The starting design was a 126-residue nanobody against a peptidase C39-like domain-containing protein from Streptomycetaceae. None of what follows was tested at the bench: the structures and the effects on binding are all computed.

Target sequence: MSLKIDMQKQDQDQWCWDASGLTIAKYWGFNQVNQQDFCRLAAQNSNLSCDNQPATLDDVANGLANIGLGDTGQGLDRSASFSEVGKEIDGKRPFPVRIGWNSGGGHMNVIYGYDPSSQMIAVGDPWQTTQTYTWWNYDDYVNNSKFQWTHSRIGIHK

Starting nanobody, numbered sequentially along the chain rather than by an antibody scheme: QVQLVESGGGPVEAGGSLRLSCAASGRTSGISEMAWFRQAPGKEREFLSVLNFRLDITSIADSVKGRFTMSRDPAKITVYLQMNGLKPEDTAVYYCAAIHYDPTYGYYFPGEEPDWGQGTQVTVSS

A model of the two together, with the target as the first chain:
């Protein structure tokens, strides 16, 4: 099962969070917002700069709240279980996740699908030169030679 | 080795249209997506659009949505960028890129570069 997302590619090198957040916003019908607009919304009542800088899943949630999304979900300081992925996707809730590179730094993706028969998840990637829509083995996505899945935000919906 | 050749650029008046082509040759079996970028003098490379061959899905940057559309030739590894309503700020070198599938993880990691074309110049006069 996969959800119909329009995975956004980041406008700036540190804006994986902005593109991922905007992807979620557009999924829920907020189609008249660009990445500069989403950053301004995420920066309301915070110290977040809209220069080319990284941000957190909490900053994404703030942007979603300020755009008018009804429920911005719950942060997890871990990977989501495969069962939790299934609940989100069955509930028509694509969700953002953070991965940490083994070499240092992090990146953000959007989980938009799963297949319980093959233990696969569908991942949208905002990096401009990486494949946009990829099916991953779940265990490999959680931990592999390049990165670890470190954070999730689930329960995001209208 | 993948070779990418862009064509279809040139001078055009504001409000006009151009259709860019990018033909891939060589070892194309690993290409999962192809993308269009542009770079104006003194500016950073700007993402424009990407097409996934397996899903036949395109994504397009908000800055050009409604004016630019991406498509492909179903018979060969060739993509097109149809550019309508051109403005002087669209003046740039336009590049295509071939993005490869990693069969080990189903994902091509950052730090592994795509294949790039040589670029084609688009110049929009006012």
């Amino acid at each position: 099962m996969s959800l119909k997302i329009d995975m956004q590619k980041q406008d700036q090198d540190q804006w994986c969070w902005d593109a991922s957040g905007l992807t979620i916003a557009k999924y829920w019908g907020f189609n008249q917002v660009n990445q500069q607009d989403f950053c301004r919304l995420a920066a309301q009542n915070s110290n977040l700069s809209c220069d080319n800088q990284p941000a957190t899943l909490d900053d994404v949630a703030n942007g979603l709240a300020n755009i008018g999304l009804g429920d911005t979900g719950q942060g997890l300081d871990r990977s989501a279980s495969f069962s939790e992925v299934g609940k989100e996707i069955d509930g028509k809730r694509p969700f953002p996740v953070r991965i940490g590179w083994n070499s240092g730094g992090g990146h953000m993706n959007v989980i938009y699908g799963y297949d319980p028969s093959s233990q696969m998840i569908a991942v949208g990637d905002p990096w401009q030169t990486t494949q946009t829509y990829t099916w991953w083995n779940y265990d490999d996505y959680v931990n592999n030679s390049k990165f670890q899945w470190t954070h999730s935000r689930i329960g995001i919906h209208k | 080795q993948v070779q990418l050749v862009e064509s279809g650029g040139g001078p055009v008046e504001a409000g006009g249209s151009l259709r860019l082509s990018c033909a891939a040759s060589g070892r194309t079996s690993g290409i999962s997506e192809m993308a269009w970028f542009r770079q104006a003098p003194g500016k950073e490379r700007e993402f424009l659009s990407v097409l996934n061959f397996r899903l036949d899905i395109t994504s397009i940057a908000d800055s050009v949505k409604g004016r630019f559309t991406m498509s492909r030739d179903p018979a060969k590894i060739t993509v097109y960028l149809q550019m309508n309503g051109l403005k002087p700020e669209d003046t740039a070198v336009y590049y295509c890129a071939a993005i490869h599938y990693d069969p080990t993880y189903g994902y091509y990691f950052p730090g592994e570069e795509p294949d790039w074309g040589q670029g084609t110049q688009v110049t929009v006069s006012s």

The nanobody sat across the target's Q128–T132 loop and the Y133–W136 strand that follows it. Its CDR1 residues S32 and E33 hydrogen-bonded to target Q131 and T132, respectively, while L55 and I57 in CDR2 rested on target Y133. From CDR3, I99 lay along target T129–Q131, Y107 reached D125 and W136, and F109 and P110 met K146 and W101. The framework joined in, with F37 and F47 against target Q128 and salt bridges from D62 and K65 to target K26 and D6. Every change below is in the nanobody, and each variant was built on and compared with the current lead, initially this design.

The first variant, S32Y/Y107Q, had a much lower predicted affinity and was dropped. S32 had hydrogen-bonded to target Q131, and Y107 had bonded to target D125 while lying against T130, T134 and W136. The variant could not be placed reliably on the target. Glutamine lacks the broad ring that covered that patch, and tyrosine is far bulkier than serine, so either change could have been responsible.

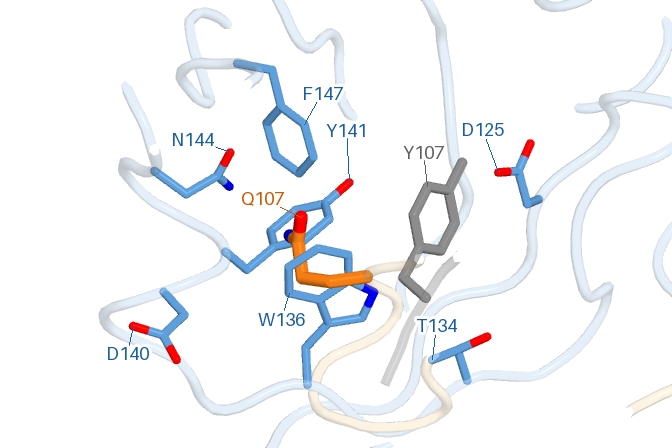
Y107Q laid onto the earlier design's pose near target D125, T134 and W136, with the old side chain gray, the new one orange and target residues blue. The close-ups each come from a single predicted structure, whose polar contacts are dashed; the discussion ignores those that don't recur across predictions.

With Y101F/P110F, predicted affinity was lower, so the starting design remained the lead. Binder position 101 only grazed target Q131 with either ring. P110 had rested against target W101 and W127, whereas phenylalanine kept only W101. Further away, I57 lost target Y133 and S59 lost its hydrogen bond to the target's M7 backbone. Replacing a rigid proline may have reshaped CDR3 and shifted the binder, although the changes were not tested separately.

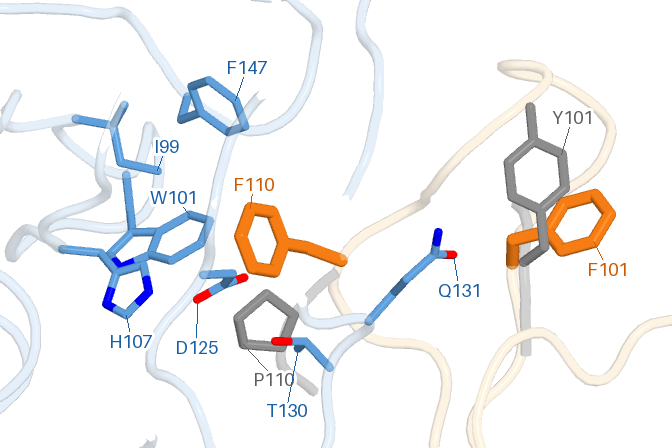
P110F and Y101F, with the old binder laid onto the new pose, near target W101, H107, Q131 and F147.

T104K/Y108R gave a higher predicted affinity and became the current lead. The contacts do not explain why. Position 104 had no lasting contact with the target before or after, and position 108 just brushed target T130 in both forms. S59 even lost its bond to the target's M7 backbone, and Y107 no longer lay against target D125. Long, charged side chains generally suit solvent-exposed positions, but neither change can be credited individually.

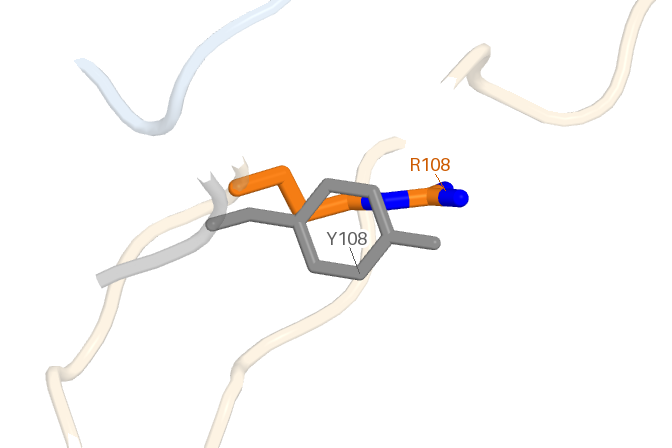
Y108R, with no target residue close enough to be drawn.

Predicted affinity was lower for Y105R/R108K, which was not kept. In the lead's model, Y105 made no consistent contact with the target, and neither did the arginine replacing it. Lysine at 108 skimmed target T130 just as arginine had, and Y107 gained contact with target T134. Nothing in these contacts accounts for the decline.

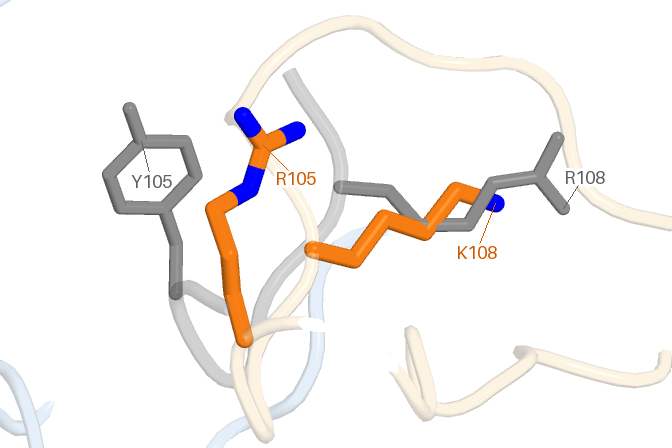
Y105R and R108K, with the old binder laid onto the new pose and no target residue close enough to be drawn.

Next came I99F/P114R, whose predicted affinity was far lower, leaving the lead unchanged. Both positions had faced the same target loop, I99 along T129, T130 and Q131, and P114 against T129. No trustworthy pose emerged for the variant. One possibility is that a long, charged arginine fitted poorly where a compact proline had met the threonine, but the phenylalanine may also have contributed.

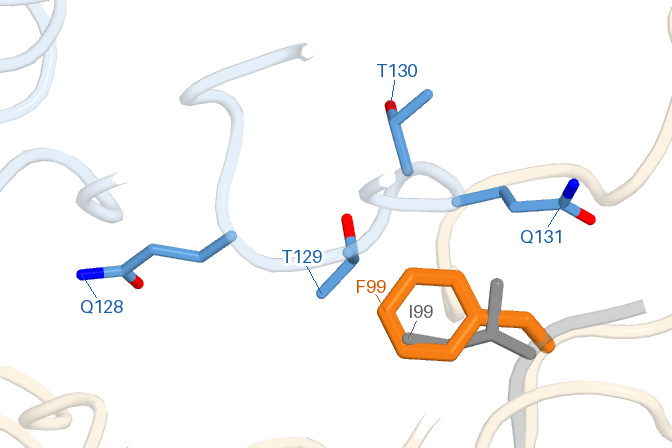
I99F laid onto the earlier design's pose, beside target Q128, T129, T130 and Q131.

L55F, a single change in CDR2, produced a much lower predicted affinity and was discarded. Leucine had rested on target Y133, while phenylalanine lay against W135 instead. Y107 gained a hydrogen bond to target D125 and contact with T130, but these did not compensate. The likely lesson is that leucine's shape suited Y133, and that a larger hydrophobic side chain finding another aromatic partner was no substitute.

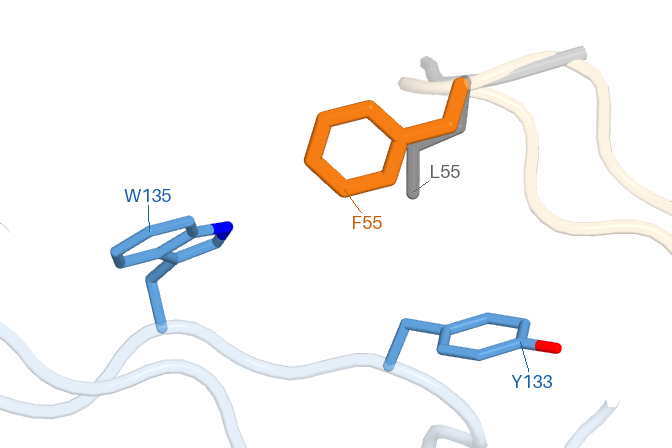
L55F with target Y133 and W135.

G106T left predicted affinity about the same and was not carried forward. Glycine had made only glancing contact with target T134, and threonine made similarly faint contact with Q131, T134 and W135. This part of CDR3 apparently had room for a small branched side chain, but offered it little to hold on to.

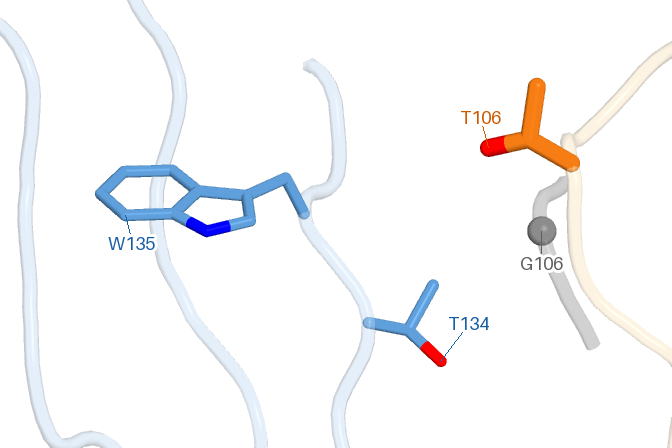
G106T beside target T134 and W135.

For I99Y, predicted affinity was essentially unchanged, and the lead kept its isoleucine. Tyrosine covered the same target residues, T129 to Q131, and added a hydrogen bond to the T129 backbone. Elsewhere, E33 gained a bond to the target's Y133 backbone, F37 reached target T129 and V50 reached T132. Against that, F47 lost target Q128 and P114 lost T129, so the gains and losses may have cancelled. Since an aromatic ring could fit here, bulk at 99 alone is an unlikely explanation for the I99F/P114R result.

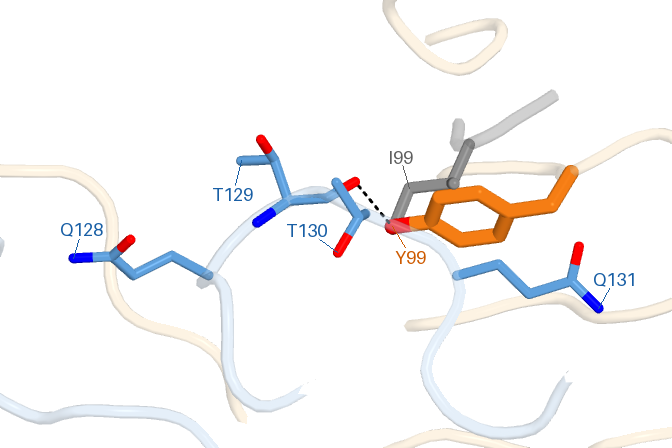
I99Y against target Q128, T129, T130 and Q131.

Predicted affinity was far lower with V50I, and valine stayed. This CDR2 residue had been only lightly in touch with target K9 and T132, yet adding one methylene group left the complex without a dependable pose. Such faint contacts do not explain so large an effect. Valine may have occupied a tight space or supported neighboring binder side chains, which is a reason not to assume that light contact means spare room.

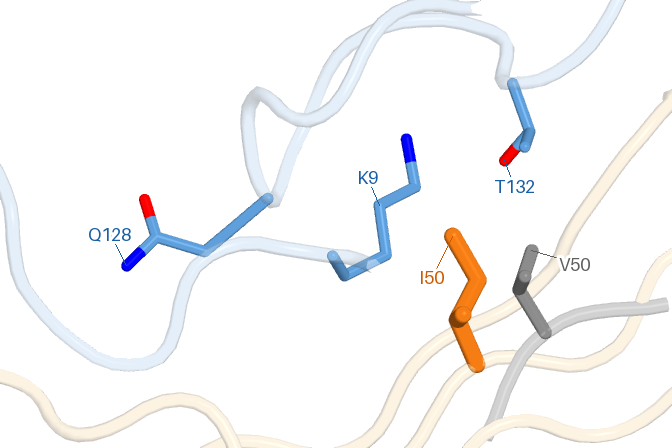
V50I near target K9, Q128 and T132.

S32N/R108Q made no appreciable difference to predicted affinity, so the lead stood. Asparagine preserved serine's hydrogen bond to target Q131 and also lay against that residue, as suits a small polar group facing an amide. Glutamine at 108 grazed target T129 and T130, and E33 gained a bond to the target's Y133 backbone. At least in this pairing, a positive charge at 108 was dispensable.

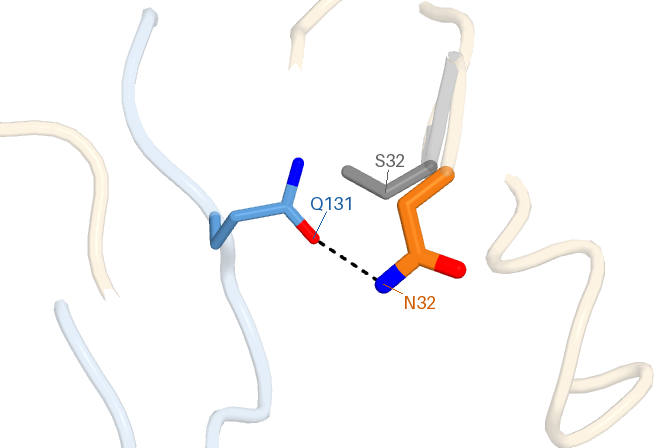
S32N beside target Q131.

The variant S32R/Y107T had a lower predicted affinity and was set aside. Arginine lay against target Q131 but lacked the hydrogen bond that serine had made. In the lead's model, Y107 rested on target W136, and threonine touched T130 and T134 as well. Reaching more neighbors was therefore not enough. The missing bond, the loss of an aromatic ring beside the tryptophan, or both could explain the result.

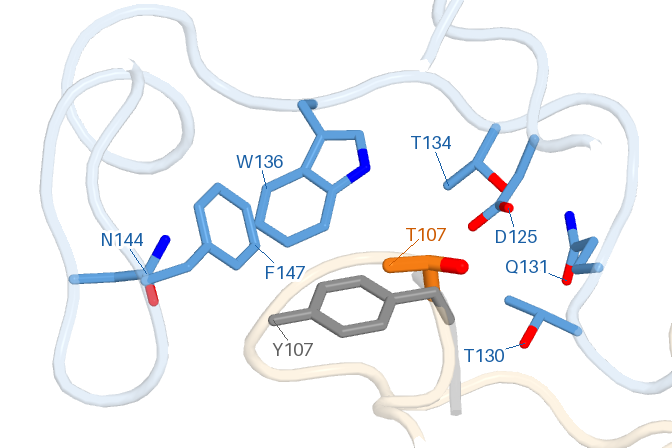
Y107T among target D125, T130, T134 and W136.

With Y101A, predicted affinity was higher, and this variant took over as the current lead. Alanine, like tyrosine, hardly reached target Q131, and the gains appeared elsewhere. E33 bonded to the target's Y133 backbone, Y105 met target D140, and the G106 backbone bonded to target Q131. Removing a large ring that contributed little contact probably let the surrounding loops settle more closely against the target.

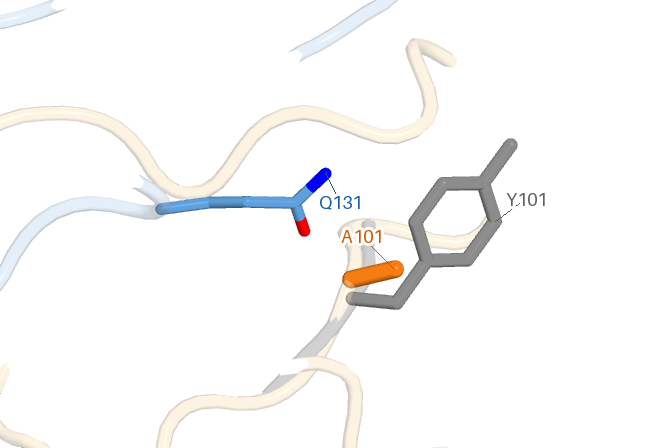
Y101A near target Q131.

I57V/P114L gave a higher predicted affinity and was adopted as the lead. Both positions kept their partners, with valine on target Y133 and leucine on target T129. Around them, F37 gained target T129, S59 regained its bond to the M7 backbone, and the H100 backbone bonded to Q131 as G106 let go. S59's bond to target D6 and D62's salt bridge to target K26 were lost. This suggests a small repositioning that favored the central loop over peripheral contacts, without showing which change drove it.

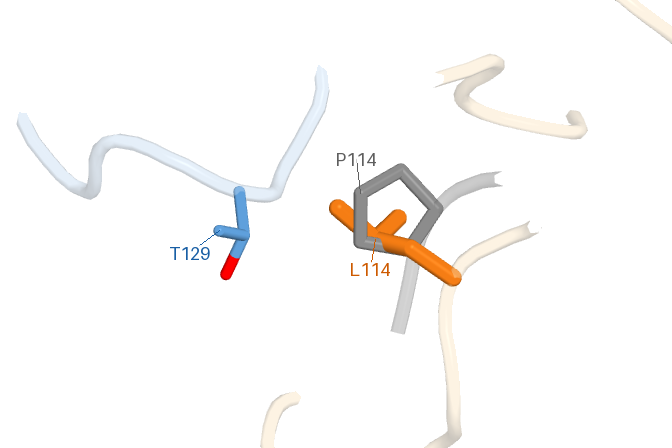
P114L against target T129.

Predicted affinity held about level for R54K/L114P, which was not retained. R54 had only brushed target W135, and lysine made no persistent contact. The restored proline sat on target T129 as leucine had. The S59 bond to target D6 and the D62 salt bridge to K26 returned, and W116 met target T129, while F37's contact and R108's hydrogen bonds with T129 disappeared. The two arrangements seemed comparable, which argues against giving L114 sole credit for the preceding gain.

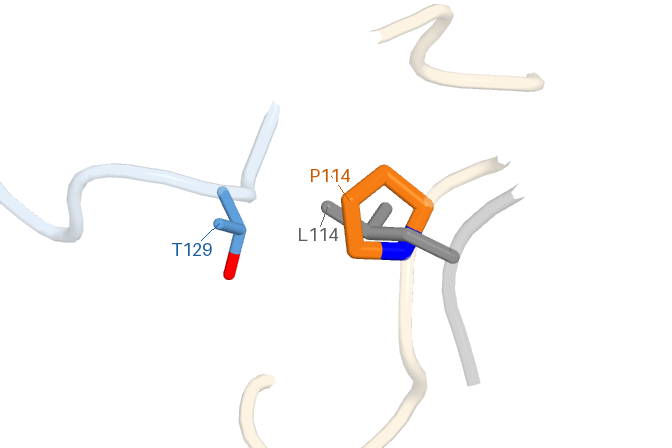
L114P against target T129.

Y107F/P110N had a much lower predicted affinity, and the lead was kept. In that lead, Y107 hydrogen-bonded to target D125 and lay against T130, T134 and W136, while P110 rested on target W101. The variant's placement was too uncertain to read contacts from. Phenylalanine lacks the hydroxyl for the aspartate, and asparagine lacks proline's rigidity and nonpolar ring, so both are plausible causes.

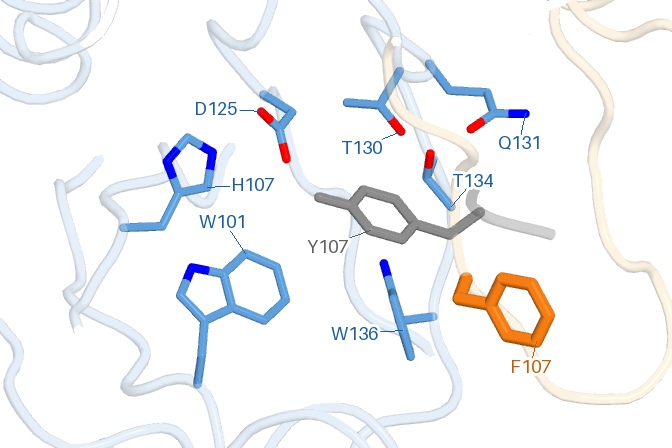
Y107F laid onto the earlier design's pose, near target D125, T130, T134 and W136.

For A101L/F109Q, predicted affinity was far lower, and neither change was kept. A101 had been at the fringe of target Q131, while F109 had nestled against target W136, K146 and F147. Modelling gave no convincing complex. Polar glutamine would be a poor replacement for a ring in that largely aromatic patch, and leucine may have brought back crowding at 101, though their effects cannot be separated.

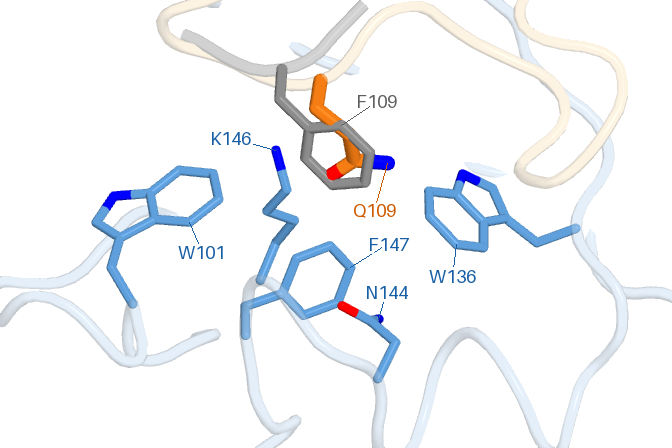
F109Q among target W101, W136, K146 and F147.

The best design overall was I57V/Y101A/T104K/Y108R/P114L, with a confidently modelled interface and a much higher predicted affinity than the start.

Final sequence: QVQLVESGGGPVEAGGSLRLSCAASGRTSGISEMAWFRQAPGKEREFLSVLNFRLDVTSIADSVKGRFTMSRDPAKITVYLQMNGLKPEDTAVYYCAAIHADPKYGYRFPGEELDWGQGTQVTVSS

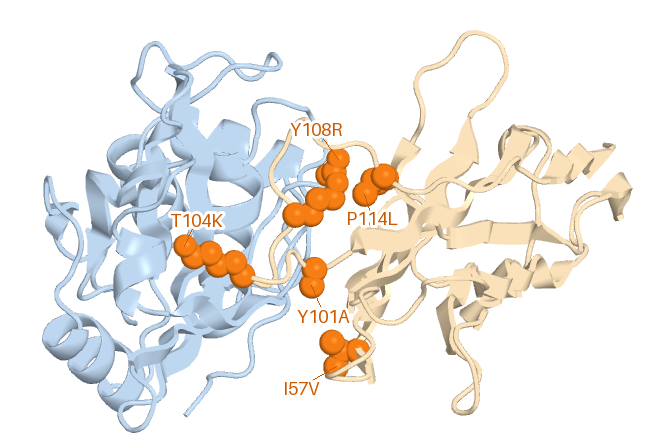
The whole final complex, with the target pale blue, the binder pale orange and the side chains that differ from the start as orange spheres.

The predictions favor a binder that follows the target's Q128–T132 loop closely. That means a small hydrogen-bonding residue at binder position 32, serine or asparagine, for Q131, and E33 bonding to T132 and the adjacent backbone. Binder F37 and F47, isoleucine or tyrosine at 99, and leucine or proline at 114 supply the surface against this loop. In the final model, R108 also bonded to target T129, although glutamine was tolerated there in an earlier pairing. Target Y133 is best met by aliphatic side chains, leucine at binder 55 and valine or isoleucine at 57.

On the aromatic patch formed by target W101, W136 and F147, the predictions favor keeping binder Y107, F109 and P110, with the tyrosine hydroxyl available to target D125. Every variant that altered these positions had lower predicted affinity, though each carried a second change. Alanine is favored at binder 101, whereas the salt bridge to target K26 appears optional. The clearest things to avoid are isoleucine at binder 50 and phenylalanine at 55, where a modest increase in size was enough on its own to make predicted affinity much lower.